# Designing an antibody Fv against a soybean saposin B-type domain-containing protein

Target sequence: MSNEIKLIFHHNGKFIQNGNGALEYVDGEFCVWEEVETDLVNVWTPQELCKACRNYVKFVSVCYLVHGIGLQKLENDRDVLSMCQIGLADPKKRSACILIKC

Starting Fv, with VH and VL each numbered sequentially: VH: EVQLVESGGGLVKPGGSLRLSCAASGFTFSKAFMNWVRQAPGKGLEWVGRIYIKEFGGPTDYAAPVKGRFTISRDDSKNTLYLQMNSLKSEDTAVYYCTTPPKNSPTPNIFQYWGQGTLVTVSS VL: QSVLTQPPSVSGAPGQRVTISCTGSSSNIGDGYGVYWYQQLPGTAPKLIIYGNKGRPSGVPDRFSASKSGPSASLAITGLQAEDEADYYCQSGDSSLGGLAVFGTGTKVTVL

Structure prediction before any mutation:
Amino acid sequence: MSNEIKLIFHHNGKFIQNGNGALEYVDGEFCVWEEVETDLVNVWTPQELCKACRNYVKFVSVCYLVHGIGLQKLENDRDVLSMCQIGLADPKKRSACILIKC
Amino acid sequence: EVQLVESGGGLVKPGGSLRLSCAASGFTFSKAFMNWVRQAPGKGLEWVGRIYIKEFGGPTDYAAPVKGRFTISRDDSKNTLYLQMNSLKSEDTAVYYCTTPPKNSPTPNIFQYWGQGTLVTVSS
Amino acid sequence: QSVLTQPPSVSGAPGQRVTISCTGSSSNIGDGYGVYWYQQLPGTAPKLIIYGNKGRPSGVPDRFSASKSGPSASLAITGLQAEDEADYYCQSGDSSLGGLAVFGTGTKVTVL
Repeated sequence: MSNEIKLIFHHNGKFIQNGNGALEYVDGEFCVWEEVETDLVNVWTPQELCKACRNYVKFVSVCYLVHGIGLQKLENDRDVLSMCQIGLADPKKRSACILIKC
Repeated sequence: EVQLVESGGGLVKPGGSLRLSCAASGFTFSKAFMNWVRQAPGKGLEWVGRIYIKEFGGPTDYAAPVKGRFTISRDDSKNTLYLQMNSLKSEDTAVYYCTTPPKNSPTPNIFQYWGQGTLVTVSS
Repeated sequence: QSVLTQPPSVSGAPGQRVTISCTGSSSNIGDGYGVYWYQQLPGTAPKLIIYGNKGRPSGVPDRFSASKSGPSASLAITGLQAEDEADYYCQSGDSSLGGLAVFGTGTKVTVL
């Protein structure tokens, strides 16, 4: 049985550090890709989503959101796997948030 | 069942023009990235170009050898992808395939469903 | 411009293992792009057999497997069967081309 998640792609915003040193993403927009099989997700998915959502800017950094922990860098296949596994573990949402800084 | 059927191939002289069509069925065409891939007789696969979904502006990308000469368009009301080929050269001789990624793929770079292709021959 | 390099041919007897290399660069496979593998039987359209680095579409036998290390990838076919005689292509995106697709040069697999 295939595993599907919602990809919530945040772009055109910026990362800031709060008083605790944690990263927050502010002033962004988002688009949603429904029912995405996790096997289709890889490290350049953010670049393709950016083009698909008409955001042609150069990336500085890419993160994903872990509830209760915060933003984590998305840099390699292991990070992609972790993001998808965490997204599948939330039975109510079954989603993953990807965030880019222009 | 996903089906892609190319048409419009034929013999054309160098410098000529030809328009290929790809009729799609069995999936939501308006939500799919669409690609053209070609294969010269006895040779390997070569990516030609793509068109994104119109909900997000429908931009196109082209391989360097065809950029400026080929134009990809789509008509979502007819479930049809087009390839307009102008200023054709002998090196454009190939079987042309339309192809699309899996359902809801976040990337256009996966070629899961293929038509059977249509042959374009550019010869004087 | 950019192309992924594959051996022109490989061969094996039925039941044997063959591998097909796919050598890219730091701008494609080495840049973290997924590697996709296609089988093309004579006179037919290509068929996707591996997506990403090692995933198999439903219905593809588990005797097909793939791996990736740095700028290179490899497809392995174990338990080689007569119906595996085909051309095989790897494919990736390439950052020096703005994320456009690039195919490998193709490998003919011959079953002896």

All structures and binding outcomes here are computer predictions, based on how a model rates the interface, and none is measured.

## Around target Leu40 and Trp44

What happens with VH Tyr52 to Arg, VH Ile110 to Phe and VL Tyr33 to Arg?

Result: The modelled interface deteriorates sharply, and the mutant cannot be placed reliably. The original residues lie against target Lys51 and Ala52, Leu40, and Trp44, respectively. Arginine may be repelled by target Lys51, or phenylalanine may crowd Leu40.

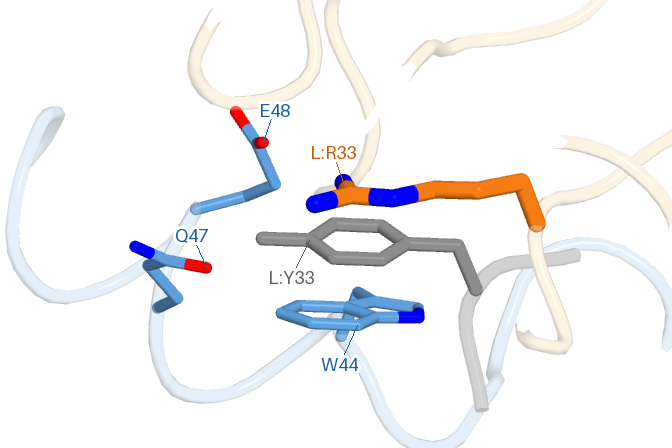
VL Tyr33 to Arg near target Trp44, Gln47 and Glu48, with the old side chain gray, the new one orange and target residues blue. Only one of the repeated predictions is pictured each time, with dashes for its possible hydrogen bonds; a bond that most other predictions lack is treated as absent in the text.

What do VH Ile110 to Val and VL Tyr51 to Gln do?

Result: The modelled interface improves, making this the running best. The smaller VH Val110 only grazes target Leu40. Framework residue VL Gln51 hydrogen-bonds to target Glu37 and rests against Asp39 and Leu40, where tyrosine made little contact. An amide plausibly suits this acidic patch, though either change could be responsible.

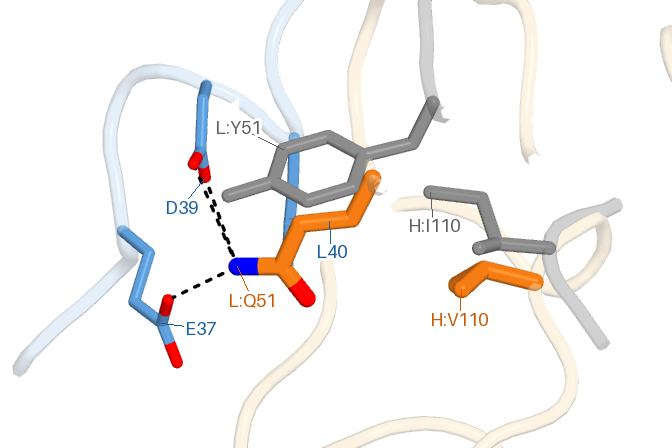
VL Tyr51 to Gln and VH Ile110 to Val, with target Glu37, Asp39 and Leu40.

How does a mutant with VL Gly34 to Ser and VL Gly55 to Pro fare?

Result: The modelled interface deteriorates severely, leaving no dependable binding position. The glycines only brush target Asn42 and Asp39, respectively, so lost contacts explain little. These loops may need backbone shapes that favor glycine.

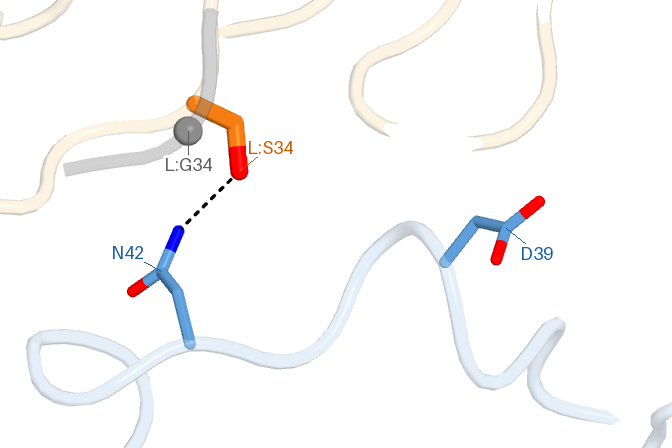
VL Gly34 to Ser, with target Asp39 and Asn42.

## The target's Glu48 to Ala52 helix and nearby Trp44

What follows from VH Tyr52 to Trp with VL Tyr33 to Arg?

Result: The modelled interface holds about level, and the running best stays. VH Trp52 keeps target Lys51 and Ala52 and also reaches Glu48. VL Arg33 still lies against target Trp44 and adds a salt bridge to Glu48, while VH Pro106 loses target Leu7. Since VL Arg33 is tolerated here, the first mutant's VH changes become its likelier problem.

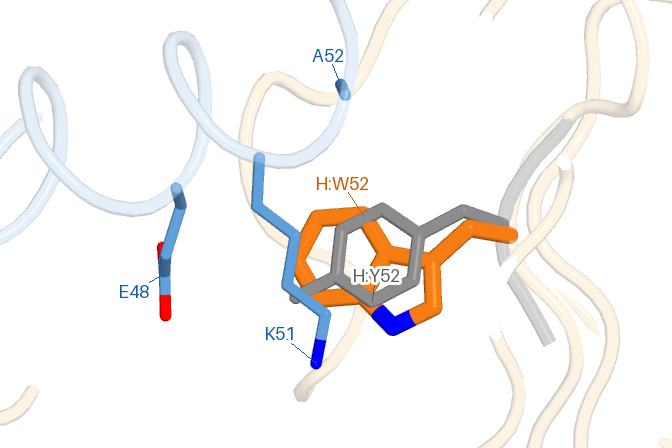
VH Tyr52 to Trp, with target Glu48, Lys51 and Ala52.

What about VH Tyr52 to Gly, VL Asp31 to Gly and VL Gly34 to Asn?

Result: This mutant's modelled interface deteriorates. Without its ring, VH position 52 loses target Lys51 and scarcely reaches Ala52, and neighboring contacts rearrange. VL Gly31 retains the backbone hydrogen bond to target Trp44, and VL Asn34 settles against target Asn42. Lost aromatic packing or a less flexible VL loop could explain the decline.

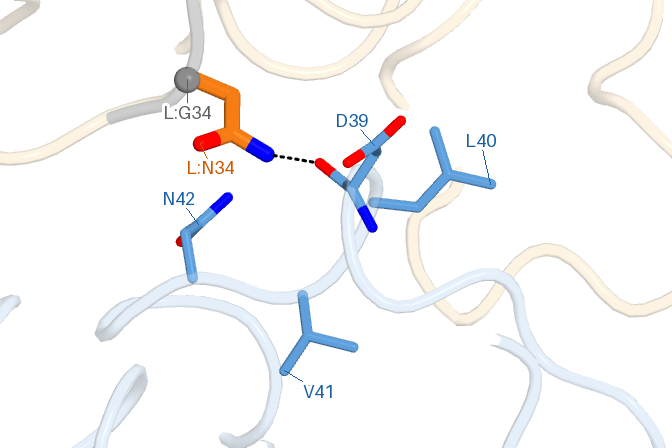
VL Gly34 to Asn, with target Asp39, Leu40, Val41 and Asn42.

## The VL contact surface

What is the effect of VL Asp31 to Trp and VL Gly32 to Tyr?

Result: The modelled interface deteriorates. VL Trp31 lies against target Trp44, but the backbone hydrogen bond is gone. VL Tyr32 presses on target Val43 and Asp77, which glycine only skimmed. The rings may hold the loop's backbone away from the target.

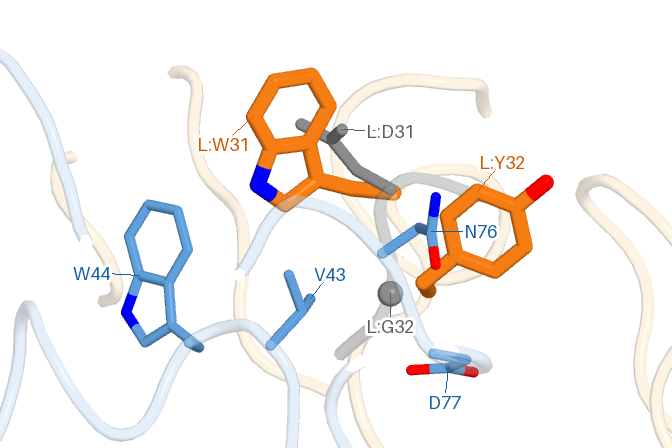
VL Gly32 to Tyr and VL Asp31 to Trp, with target Val43, Trp44, Asn76 and Asp77.

Do VL Asp31 to Gly and VL Gln51 to Tyr make a difference?

Result: The modelled interface is essentially unchanged, so the running best stands. VL Gly31 keeps the backbone hydrogen bond to target Trp44. VL Tyr51 loses the hydrogen bond to target Glu37 but lies against Glu37, Asp39 and Leu40. Glutamine therefore seems dispensable, which cautions against crediting it alone for the earlier gain.

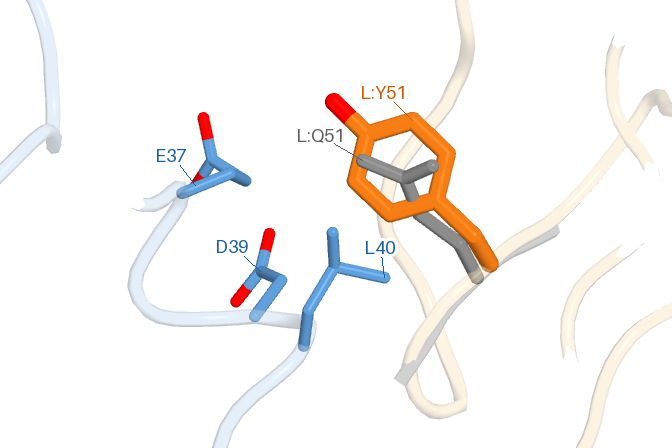
VL Gln51 to Tyr, with target Glu37, Asp39 and Leu40.

## The CDR-H3 and CDR-H2 loops

What comes of VH Ser105 to Ala and VH Pro106 to Gly?

Result: The modelled interface deteriorates steeply. VH Pro106 nestles among target Leu7, Val36, Leu40, Thr45 and Leu49, whereas glycine offers just a backbone hydrogen bond to Thr45. VH Ala105, like serine, makes only light contact. Emptying this largely hydrophobic pocket and loosening the loop are the likely costs.

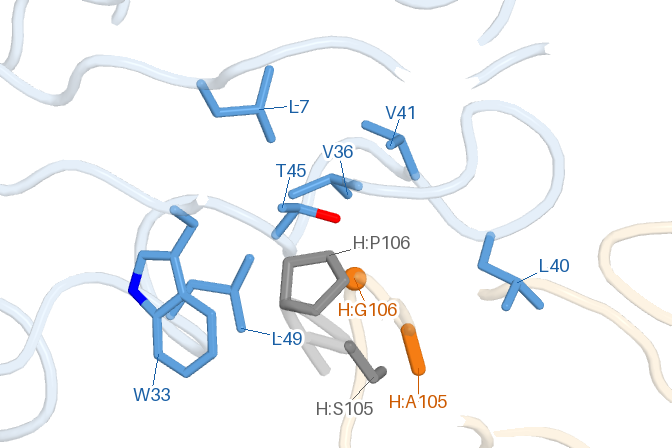
VH Pro106 to Gly and VH Ser105 to Ala, with target Leu7, Trp33, Val36, Leu40, Thr45 and Leu49.

Where do VH Phe56 to Ala and VL Ser95 to Arg lead?

Result: The modelled interface improves, and both changes enter the running best. VH Ala56 keeps target Ala52, gives up Cys53 and gains a backbone hydrogen bond to target Tyr56. VH Glu55 gains another to target Arg54, suggesting that the smaller side chain lets the loop approach. VL Arg95 contacts target Trp44 as serine did, and may also contribute.

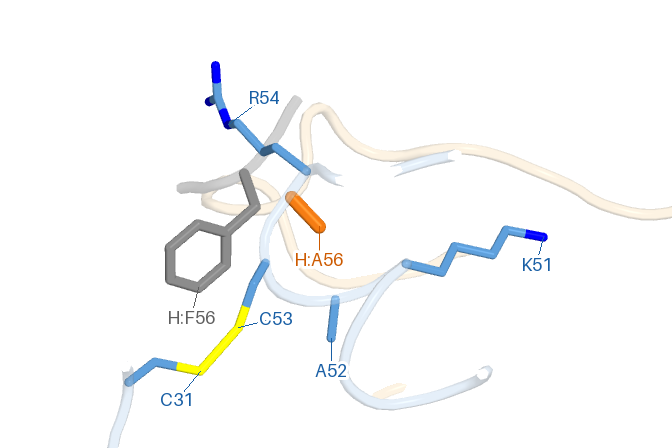
VH Phe56 to Ala, with target Cys31, Lys51, Ala52, Cys53 and Arg54.

How do VH Ser105 to Leu and VH Pro106 to Tyr perform?

Result: The modelled interface deteriorates drastically, with no trustworthy placement. VH Ser105 sits lightly against target Trp33 and Leu40, beside the proline's pocket. Two larger side chains may simply not fit.

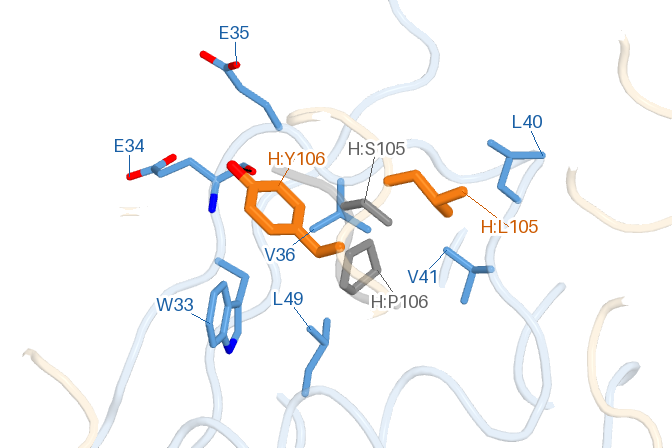
VH Pro106 to Tyr and VH Ser105 to Leu, with target Trp33, Val36, Leu40 and Leu49.

## Around target Trp33, Asn42 and Arg54

What happens with VH Ile53 to Phe, VH Thr107 to Gly and VL Tyr33 to Leu?

Result: The modelled interface improves, and all three are carried forward. VH Phe53 meets target Trp33, whereas isoleucine only grazed Ala52. VH position 107 shifts its faint contact from target Leu40 to Glu48. VL Leu33 keeps target Trp44 and adds a backbone hydrogen bond to Asn42, while VL Gly32 pairs with the backbone of target Val43. Aromatic packing and a snugger VL loop may together outweigh some lost contact with target Ala52 and Leu49.

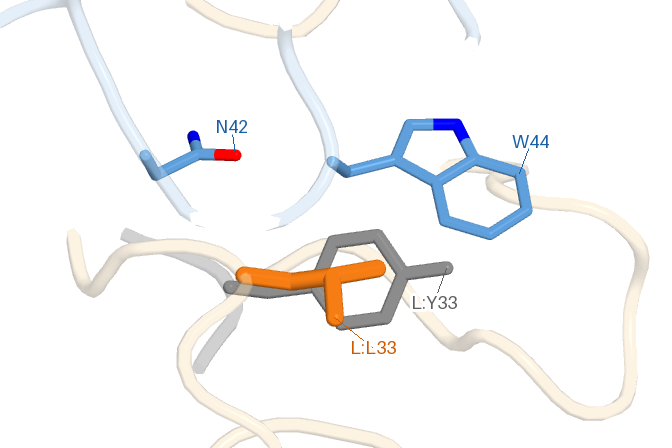
VL Tyr33 to Leu, with target Asn42 and Trp44.

What do VH Ala56 to Gln and VL Arg95 to Val bring?

Result: Here the modelled interface deteriorates. VH Gln56 shifts from target Ala52 to Cys53 and Arg54, and VH Lys54 and VH Glu55 lose their backbone hydrogen bonds to Arg54. VL Val95 still touches target Trp44, but VL Gly32 loses its pairing with target Val43. Either change may displace its neighboring backbone.

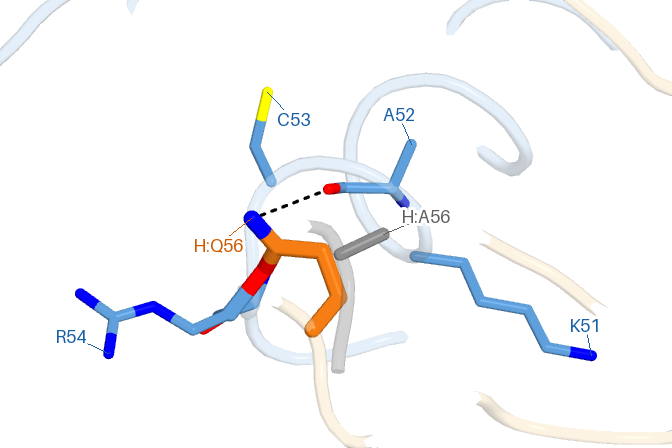
VH Ala56 to Gln, with target Lys51, Ala52, Cys53 and Arg54.

## The target's Asp39 to Lys51 stretch

How does the design respond to VL Leu33 to Phe and VL Gly52 to Asp?

Result: The modelled interface deteriorates greatly, and the binding position becomes uncertain. VL position 33, against target Trp44, has already accommodated tyrosine. Suspicion thus falls more on VL Asp52, which would put negative charge beside target Asp39.

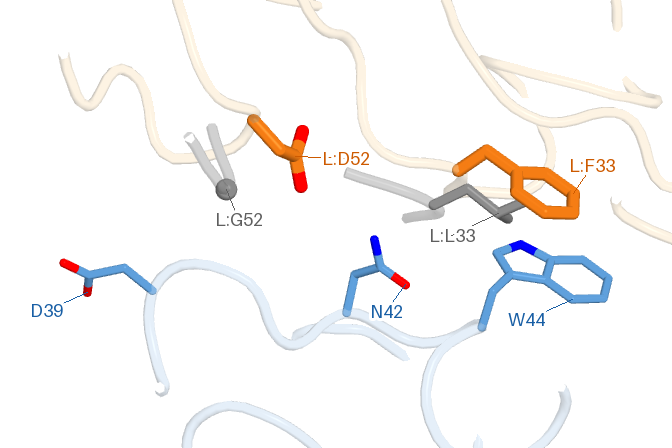
VL Leu33 to Phe and VL Gly52 to Asp, with target Asp39, Asn42 and Trp44.

What about VH Pro108 to Val, VL Tyr36 to Leu and VL Gly98 to Tyr?

Result: The modelled interface deteriorates sharply, with no reliable fit. VH Pro108 rests on target Glu48, VL Tyr36 brushes target Leu40 and Asn42, and VL Gly98 skims target Trp44. These modest contacts do not identify a cause, though loop shape may suffer.

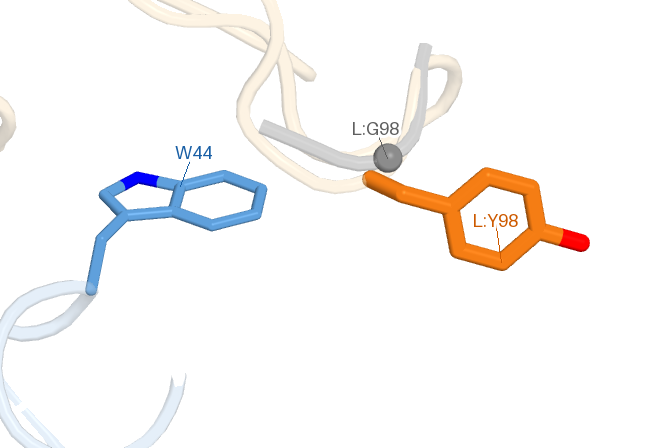
VL Gly98 to Tyr, with target Trp44.

What follows from VH Pro59 to Trp and VL Gly32 to Trp?

Result: The modelled interface deteriorates despite added contacts. VH Trp59 retains target Lys51, hydrogen-bonds to its backbone and reaches Asn55. VL Trp32 extends its backbone pairing from target Val43 to Trp44 and lies against Val43 and Phe59. However, VH Lys54 and VH Glu55 lose their bonds to target Arg54, perhaps because the added bulk shifts CDR-H2.

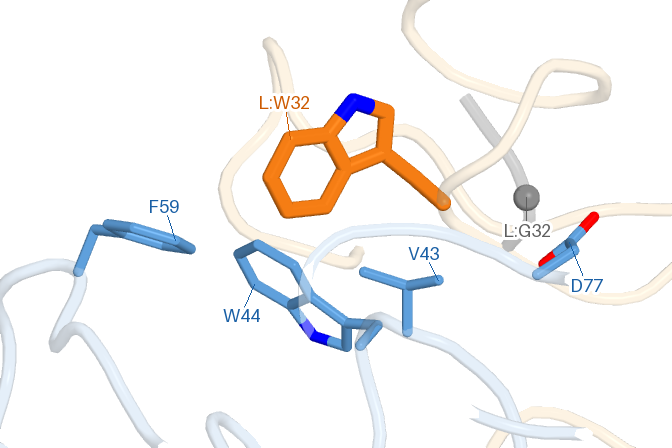
VL Gly32 to Trp, with target Val43, Trp44, Phe59 and Asp77.

## What this target wants

The overall best carries VH Ile53 to Phe, Phe56 to Ala, Thr107 to Gly and Ile110 to Val, plus VL Tyr33 to Leu, Tyr51 to Gln and Ser95 to Arg. Its modelled interface improves greatly on the start, though the prediction is only moderately confident.

Final sequence: VH: EVQLVESGGGLVKPGGSLRLSCAASGFTFSKAFMNWVRQAPGKGLEWVGRIYFKEAGGPTDYAAPVKGRFTISRDDSKNTLYLQMNSLKSEDTAVYYCTTPPKNSPGPNVFQYWGQGTLVTVSS VL: QSVLTQPPSVSGAPGQRVTISCTGSSSNIGDGLGVYWYQQLPGTAPKLIIQGNKGRPSGVPDRFSASKSGPSASLAITGLQAEDEADYYCQSGDRSLGGLAVFGTGTKVTVL

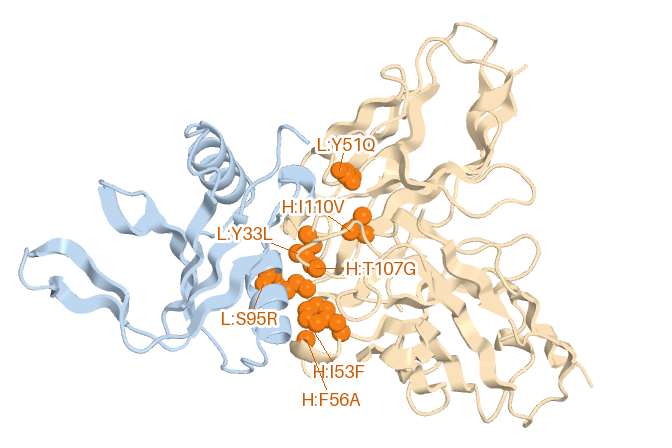
The whole final complex, with the target pale blue, the binder pale orange and side chains that differ from the start as orange spheres.

The predictions favor compact, nonpolar residues around target Leu40: VH Pro106 in the pocket, with VH Pro102 and VH Val110 alongside. They favor aromatics at VH 52 and 53, against target Lys51 and Trp33, and a small VH 56 near the backbone bonds to target Arg54. Target Trp44 is met by VL Leu33 and VL Arg95, while VL Gly32 pairs with target Val43. Glutamine or tyrosine serves at VL 51. Salt bridges join VH Arg50, VH Asp61 and VL Lys68 to target Glu48, Lys51 and Asp77, respectively, though none is tested.

The predictions disfavor mutants that replace VH Pro106 or VH Pro108, enlarge VL Gly32 or VL Gly34, or add like charge beside target Asp39 or Lys51. Because every mutant combines changes, these preferences remain inferences.